Substitutions in a minibinder against a Roadblock/LAMTOR2 domain protein

An aspartate in a loop stood out at this site on a Roadblock/LAMTOR2 domain-containing protein from Neisseriaceae, ringed by aromatic and basic side chains from the binder. Beside the loop lay a target helix with small residues at its middle and charged ones toward its ends. The starting design, a 69-residue minibinder, covered both features with its second and third helices.

Target sequence: MFMNAQMIQLTLNELNASSEDILASALISNDGLPVVTALSADVDGDRVGGMTAALLSLGTRVTKELRCGNMNQVIVRGDEGYLLLLEANEEMVLVVTAKEDAKLGLILFQARSAIKNLWN

Starting design: MTRVERVYAAFEELLNSPDIDDEEFEARYFDLQDQLVDVLVAGEITFDEFFEIFVKFRDRRRARRAARQ

Here is the predicted structure of the unmutated complex.
Amino acid sequence: MFMNAQMIQLTLNELNASSEDILASALISNDGLPVVTALSADVDGDRVGGMTAALLSLGTRVTKELRCGNMNQVIVRGDEGYLLLLEANEEMVLVVTAKEDAKLGLILFQARSAIKNLWN
Amino acid sequence: MTRVERVYAAFEELLNSPDIDDEEFEARYFDLQDQLVDVLVAGEITFDEFFEIFVKFRDRRRARRAARQ
Repeated sequence: MFMNAQMIQLTLNELNASSEDILASALISNDGLPVVTALSADVDGDRVGGMTAALLSLGTRVTKELRCGNMNQVIVRGDEGYLLLLEANEEMVLVVTAKEDAKLGLILFQARSAIKNLWN
Repeated sequence: MTRVERVYAAFEELLNSPDIDDEEFEARYFDLQDQLVDVLVAGEITFDEFFEIFVKFRDRRRARRAARQ
């Protein structure tokens, strides 16, 4: 199946526009390559890729060790925002950042809707 | 040898091995990537050191894949 980078970019741009509370998004492969990004210009996509790979590795190990089943997302909350890592398919992860006062359930719904649009 | 040095050497050995089939290579590669994350999480290297090693070997893996298509 061909992945059309223009269509993926449009999907990420629409995700960012779907809520005032969504700050940035990126589609990143399991080996940490930023495939398509909708990040601010001062953010290094390759570094986001490395951080994502490390978090996914640790998250997978934690869910196995603590018997939480298969990991499908990582959520990191800071005092100025959220980082969401959502499994997009077997090889890709959707990264989303959101404002601290975002409603997490709504952001997750919007992000998972974007994931469905990537593959349809 | 430090743990990061052992992991680095194992990456080099894997990437310099011409006769490993692709399925075995991928399994060993991602196992080594997990080991590199272990070194980072244990505080044995900084994130910048992790990132340099991570990108180096990611790029070499992708170059190997491209050459074999």

All structures were computer models, and every effect on binding was predicted from them rather than measured. Each step made one substitution in the best design so far, called the reference.

1. F30N replaced a phenylalanine on binder helix 2 that rested against the target's loop aspartate, Asp31. The modelled interaction got far weaker. No reliable binding pose emerged, suggesting that a small polar amide could not stand in for the ring's broad packing surface.

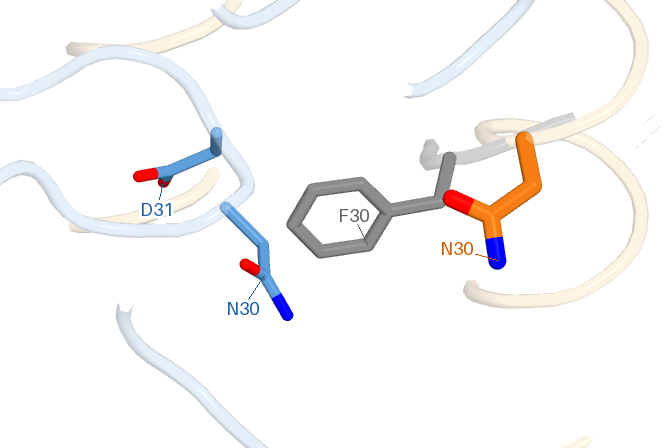
F30N beside target Asn30 and Asp31, with the old side chain in gray, the new one in orange and target residues in blue. The close-ups each come from a single predicted structure, whose polar contacts are dashed; a bond that most other predictions lack is treated as absent in the text.

2. F30E exchanged the same ring, still lying against target Asp31, for glutamate. This variant underperformed by a wide margin in silico and could not be placed with confidence. Lost ring packing probably explained both results at this position, with repulsion from Asp31 a possible extra cost here.

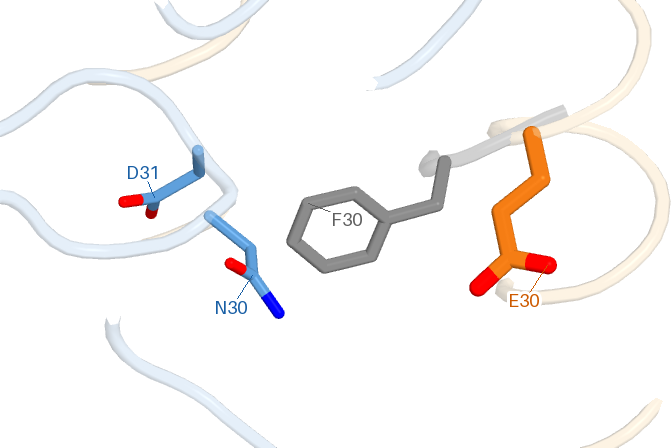
F30E with target Asn30 and Asp31.

3. F47R put arginine on binder helix 3, where phenylalanine had packed against target Arg47, Gly50 and Met51. The result was a much poorer predicted binder, with no dependable docking arrangement. The substitution likely removed a hydrophobic anchor while bringing positive charge close to the target's own arginine.

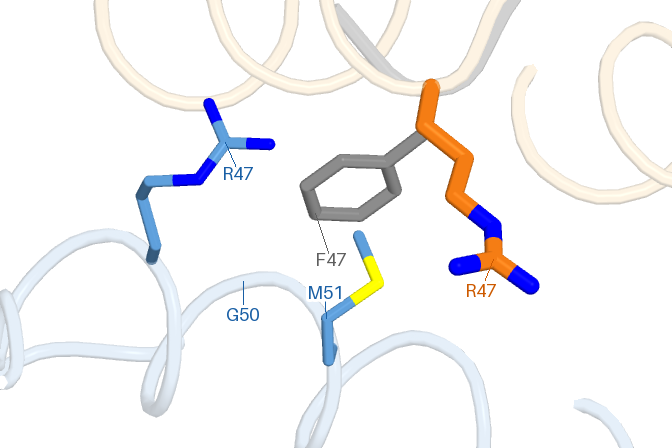
F47R near target Arg47, Gly50 and Met51.

4. F54L shortened a helix 3 side chain that reached both the target loop, at Asp31 and Gly32, and the target helix, at Gly50 and Ala53. The modelled interaction got much stronger, and this design became the reference. Leu54 only grazed target Asp31, Gly50 and Ala53. Elsewhere, binder Phe51 gained packing against target Gly50 and binder Arg65 formed a salt bridge with target Glu91, while binder Arg58 lost its bridge to target Asp46. The ring may have been too bulky to let the surrounding surfaces settle together.

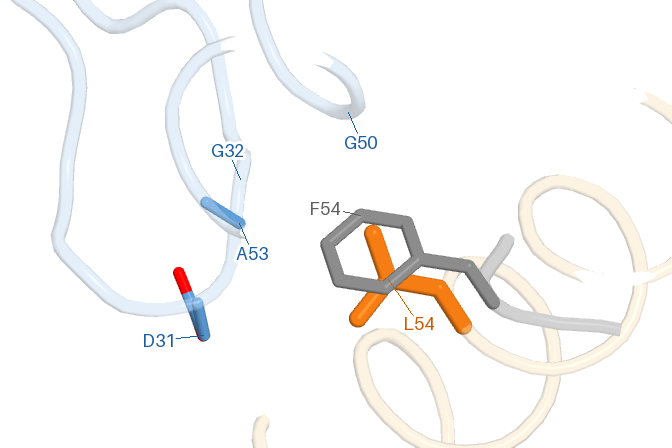
F54L among target Asp31, Gly32, Gly50 and Ala53.

5. R65K swapped the helix 3 arginine paired with target Glu91 for lysine. Predicted binding was about the same, and the reference was kept. Lys65 made no lasting target contact, so the salt bridge apparently contributed little, as is common for exposed ion pairs.

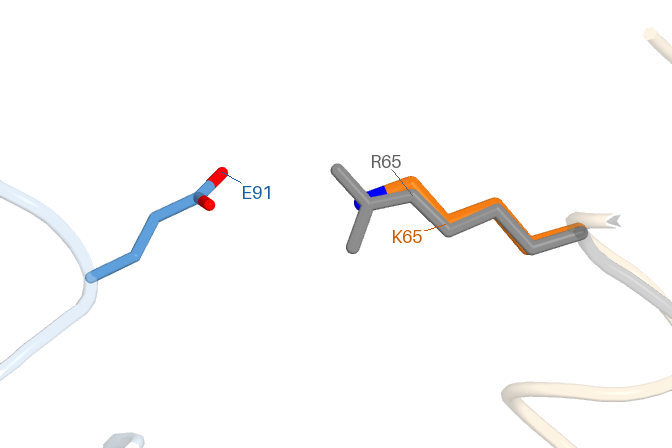
R65K with target Glu91.

6. R60A trimmed a helix 3 arginine that had no regular contact with the target. The variant matched the reference in silico and was not adopted. Ala60 also stayed clear of the target, which probably explained the indifference to its size and charge.

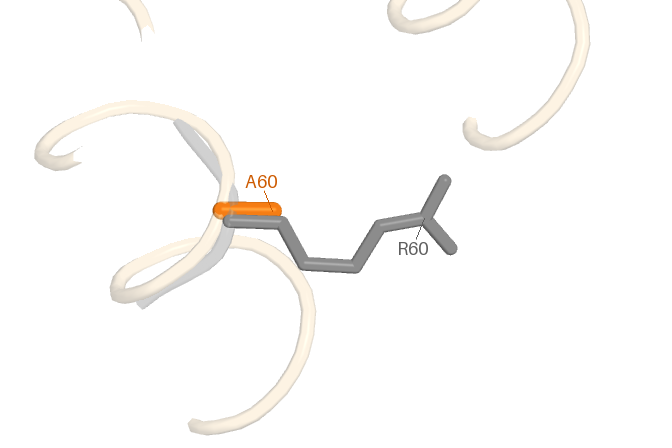
R60A, with no target residue close enough to be drawn.

7. V55K introduced lysine on helix 3 in place of a valine with no steady target partner. The modelled interaction was essentially unchanged, and valine stayed. Lys55 brushed target Asp46, but the opposite charges seemingly met too loosely to add anything.

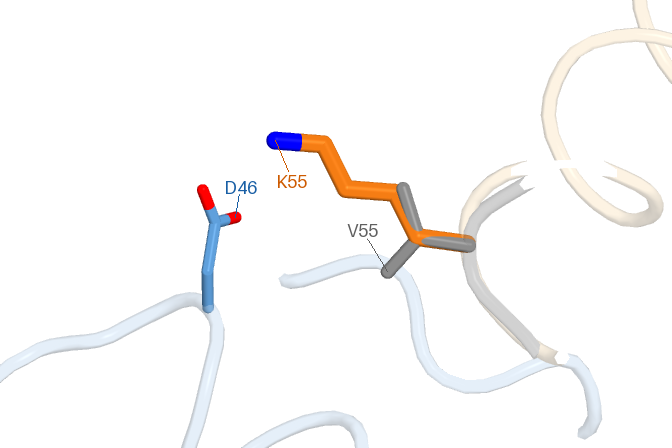
V55K near target Asp46.

8. F50L replaced a helix 3 phenylalanine that, in the current reference, lay against target Ala54. This was a far poorer predicted binder, and its pose was uncertain. Hydrophobicity alone seemed insufficient: leucine may have lacked the reach and flat face needed to cover such a small target residue.

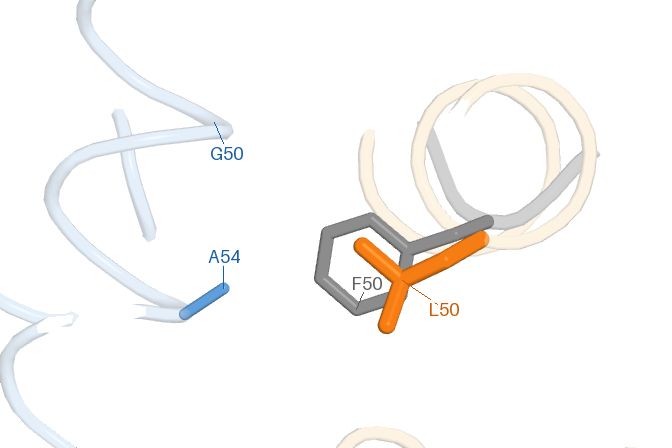
F50L beside target Gly50 and Ala54.

9. F50H tried histidine in place of the same ring over target Ala54. It underperformed the reference heavily in silico. His50 only skimmed target Gly50 and Ala54, and although binder Leu54 gained packing against target Gly50, binder Phe47 lost its contacts with target Arg47, Gly50 and Met51. Together with the leucine result, this suggested that a large nonpolar ring was needed here, perhaps also to keep its neighbor seated.

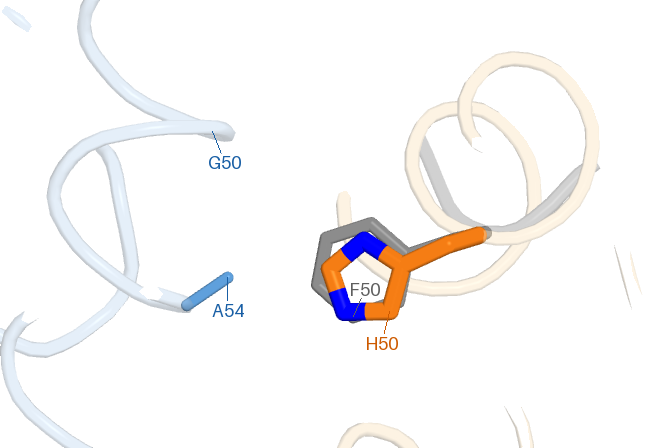
F50H beside target Gly50 and Ala54.

10. R65M put uncharged methionine where binder Arg65 had bridged to target Glu91. Predicted binding held level, and the reference stood. Met65 found no stable target partner, reinforcing the inference from lysine that this bridge was dispensable.

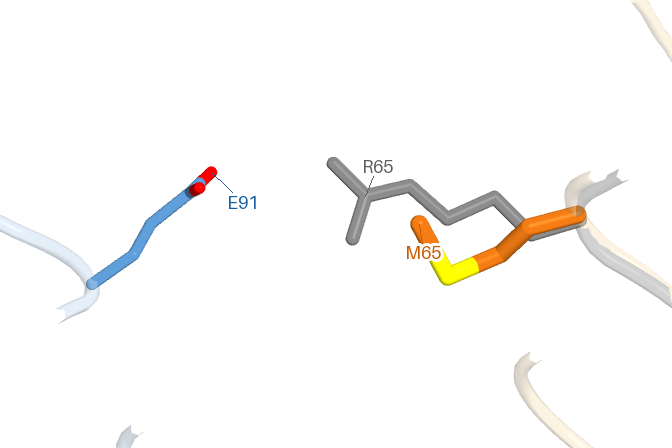
R65M with target Glu91.

11. D38Y replaced the helix 2 aspartate that formed a salt bridge with target Arg61. The variant was neither a better nor a poorer predicted binder, and was set aside. Tyr38 packed against that same arginine, so ring contact may have compensated for the lost charge pairing.

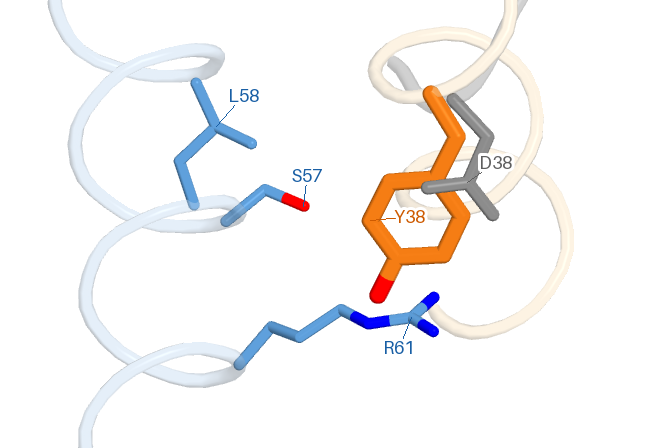
D38Y near target Ser57, Leu58 and Arg61.

12. F51L reduced a helix 3 phenylalanine that touched target Asp46, Arg47 and Gly50. It outperformed the reference in silico and was carried forward alongside F54L. Leu51 kept the packing against target Asp46 and Arg47, while binder Phe50 now met target Gly50. Binder Arg58 recovered its salt bridge with target Asp46, and binder Arg65 lost its bridge to target Glu91. The smaller side chain plausibly gave its neighbors room to fit better.

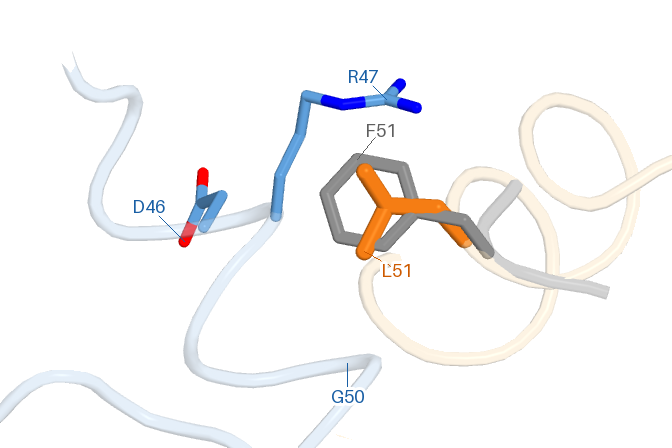
F51L with target Asp46, Arg47 and Gly50.

13. E13A removed a glutamate on binder helix 1 that made no consistent target contact. The modelled interaction stayed about as strong, leaving the reference in place. Ala13 did not engage the target either, and the charge was presumably too remote to matter.

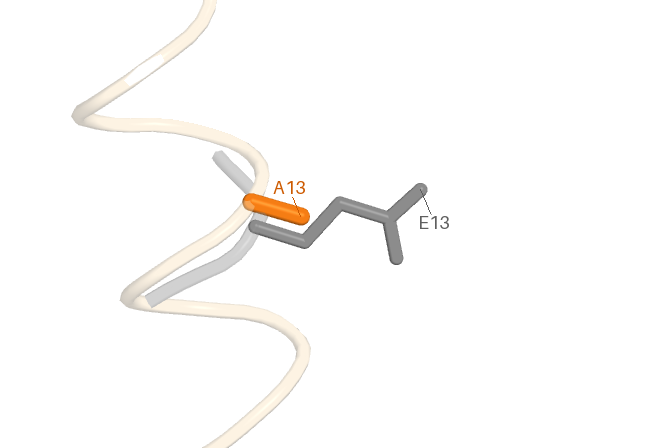
E13A, with no target residue near enough to show.

14. V4L enlarged a helix 1 valine that also lay outside the interface. In silico the variant performed on a par with the reference, and it was not kept. Leu4 had no steady target contact. The bridge from binder Arg65 to target Glu91 reappeared, with no evident benefit.

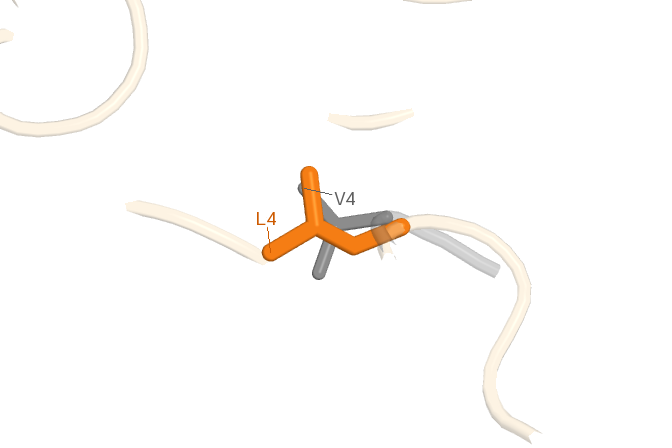
V4L, with no target residue within drawing range.

15. R62V replaced a helix 3 arginine that hydrogen-bonded to target Ser29, paired with target Asp31 and leaned on target Leu33. The modelled interaction got weaker. Val62 made only glancing contact with Asp31 and Leu33, though binder Val55 gained packing against target Asp46. A short nonpolar side chain probably could not make up for arginine's reach and polar bonds at the loop.

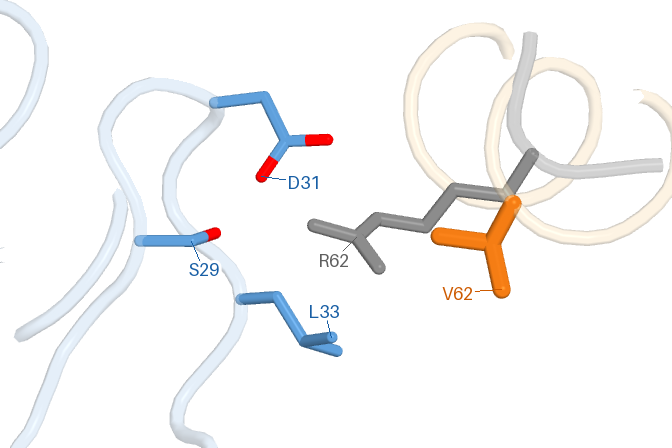
R62V near target Ser29, Asp31 and Leu33.

16. A27R placed arginine on helix 2, where alanine had made no sustained target contact. It gave a comparable predicted binder, so alanine was retained. Arg27 found no partner on the target, the likely reason for the lack of effect, although binder Arg65 again paired with target Glu91.

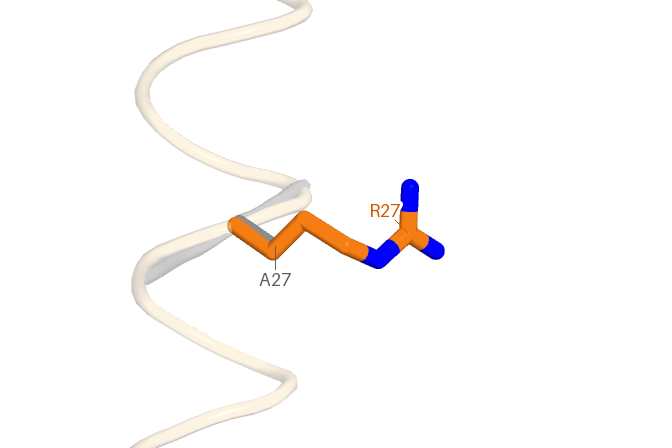
A27R, with no target residue close enough to appear.

17. Q33S shortened a helix 2 glutamine that hydrogen-bonded to the backbone of target Asn30. The variant underperformed severely in silico. Ser33 held no steady target contact, and binder Phe30 lost its packing against Asn30, while binder Arg65 regained target Glu91. Serine was probably too short to reach the backbone, loosening the adjacent ring's hold on the loop as well.

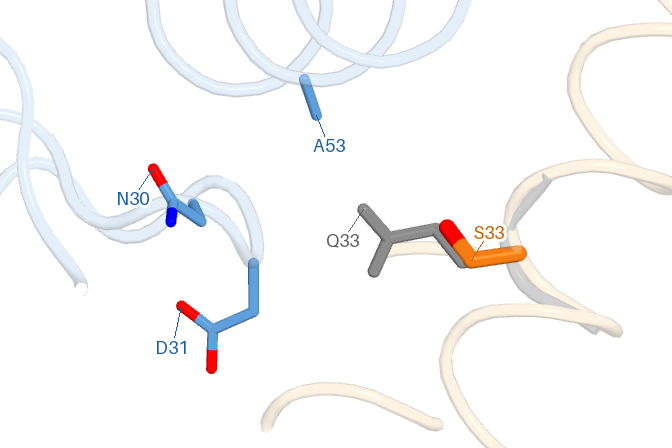
Q33S with target Asn30, Asp31 and Ala53.

18. R58K substituted lysine for a helix 3 arginine that packed against target Asp31 and Leu33, hydrogen-bonded to the backbone of target Gly32 and bridged to target Asp46. The modelled interaction became far weaker. Lys58 kept the packing but lost the polar bonds, and the return of binder Arg65's bridge to target Glu91 did not compensate. Charge alone seemed inadequate, likely because arginine's broad guanidinium group could engage loop and helix at once.

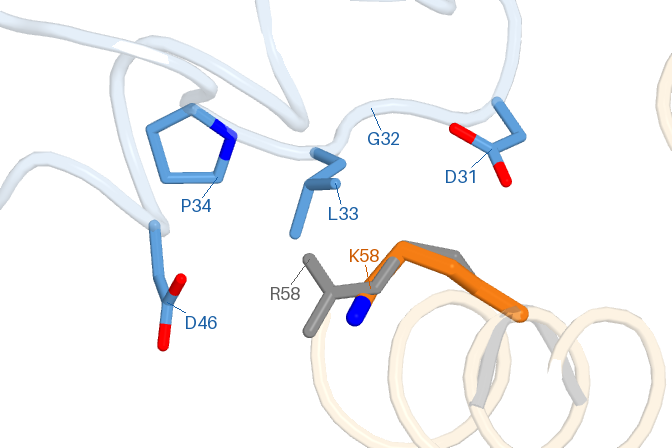
R58K among target Asp31, Gly32, Leu33, Pro34 and Asp46.

The best design was F51L+F54L, the reference since step 12. It was a far better predicted binder than the start, with a confidently modelled interface.

Final design: MTRVERVYAAFEELLNSPDIDDEEFEARYFDLQDQLVDVLVAGEITFDEFLEILVKFRDRRRARRAARQ

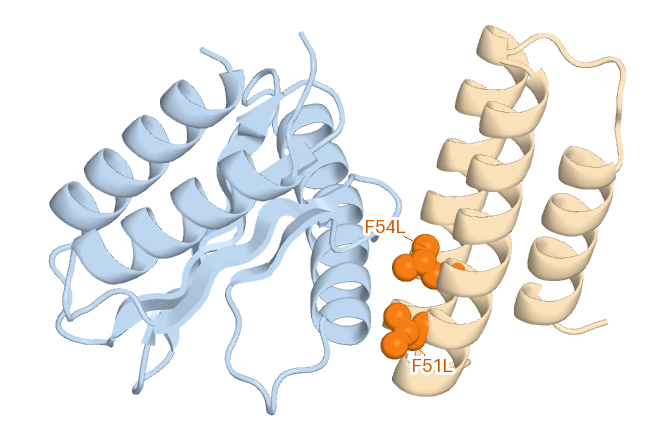
The whole final complex, with the target in pale blue, the binder in pale orange and the side chains of F51L+F54L as orange spheres.

Along the target helix, the predictions favored large nonpolar rings at binder positions 47 and 50, covering the patch around target Gly50, but the smaller leucine at binder positions 51 and 54. The same phenylalanine-to-leucine change therefore helped or hurt depending on its place. Binder Val37 and Val41 added packing, and binder Asp34 and Asp48 added polar contacts, though none of these was varied.

Around the target's Asp31 loop, the predictions favored a ring at binder position 30 and long hydrogen-bonding side chains nearby: Gln33 and Arg58 to reach the target backbone, and Arg62 to engage target Ser29 and Asp31. Binder Arg61 also paired with that aspartate but went untested.

The changes to avoid in the models were polar replacements for binder Phe30 or Phe47, smaller side chains at position 50, shortening of Gln33 or Arg62, and even the conservative exchange of Arg58 for lysine. Binder position 38 accepted aspartate or tyrosine, while the substitutions tried at Arg65 and outside the interface made little predicted difference.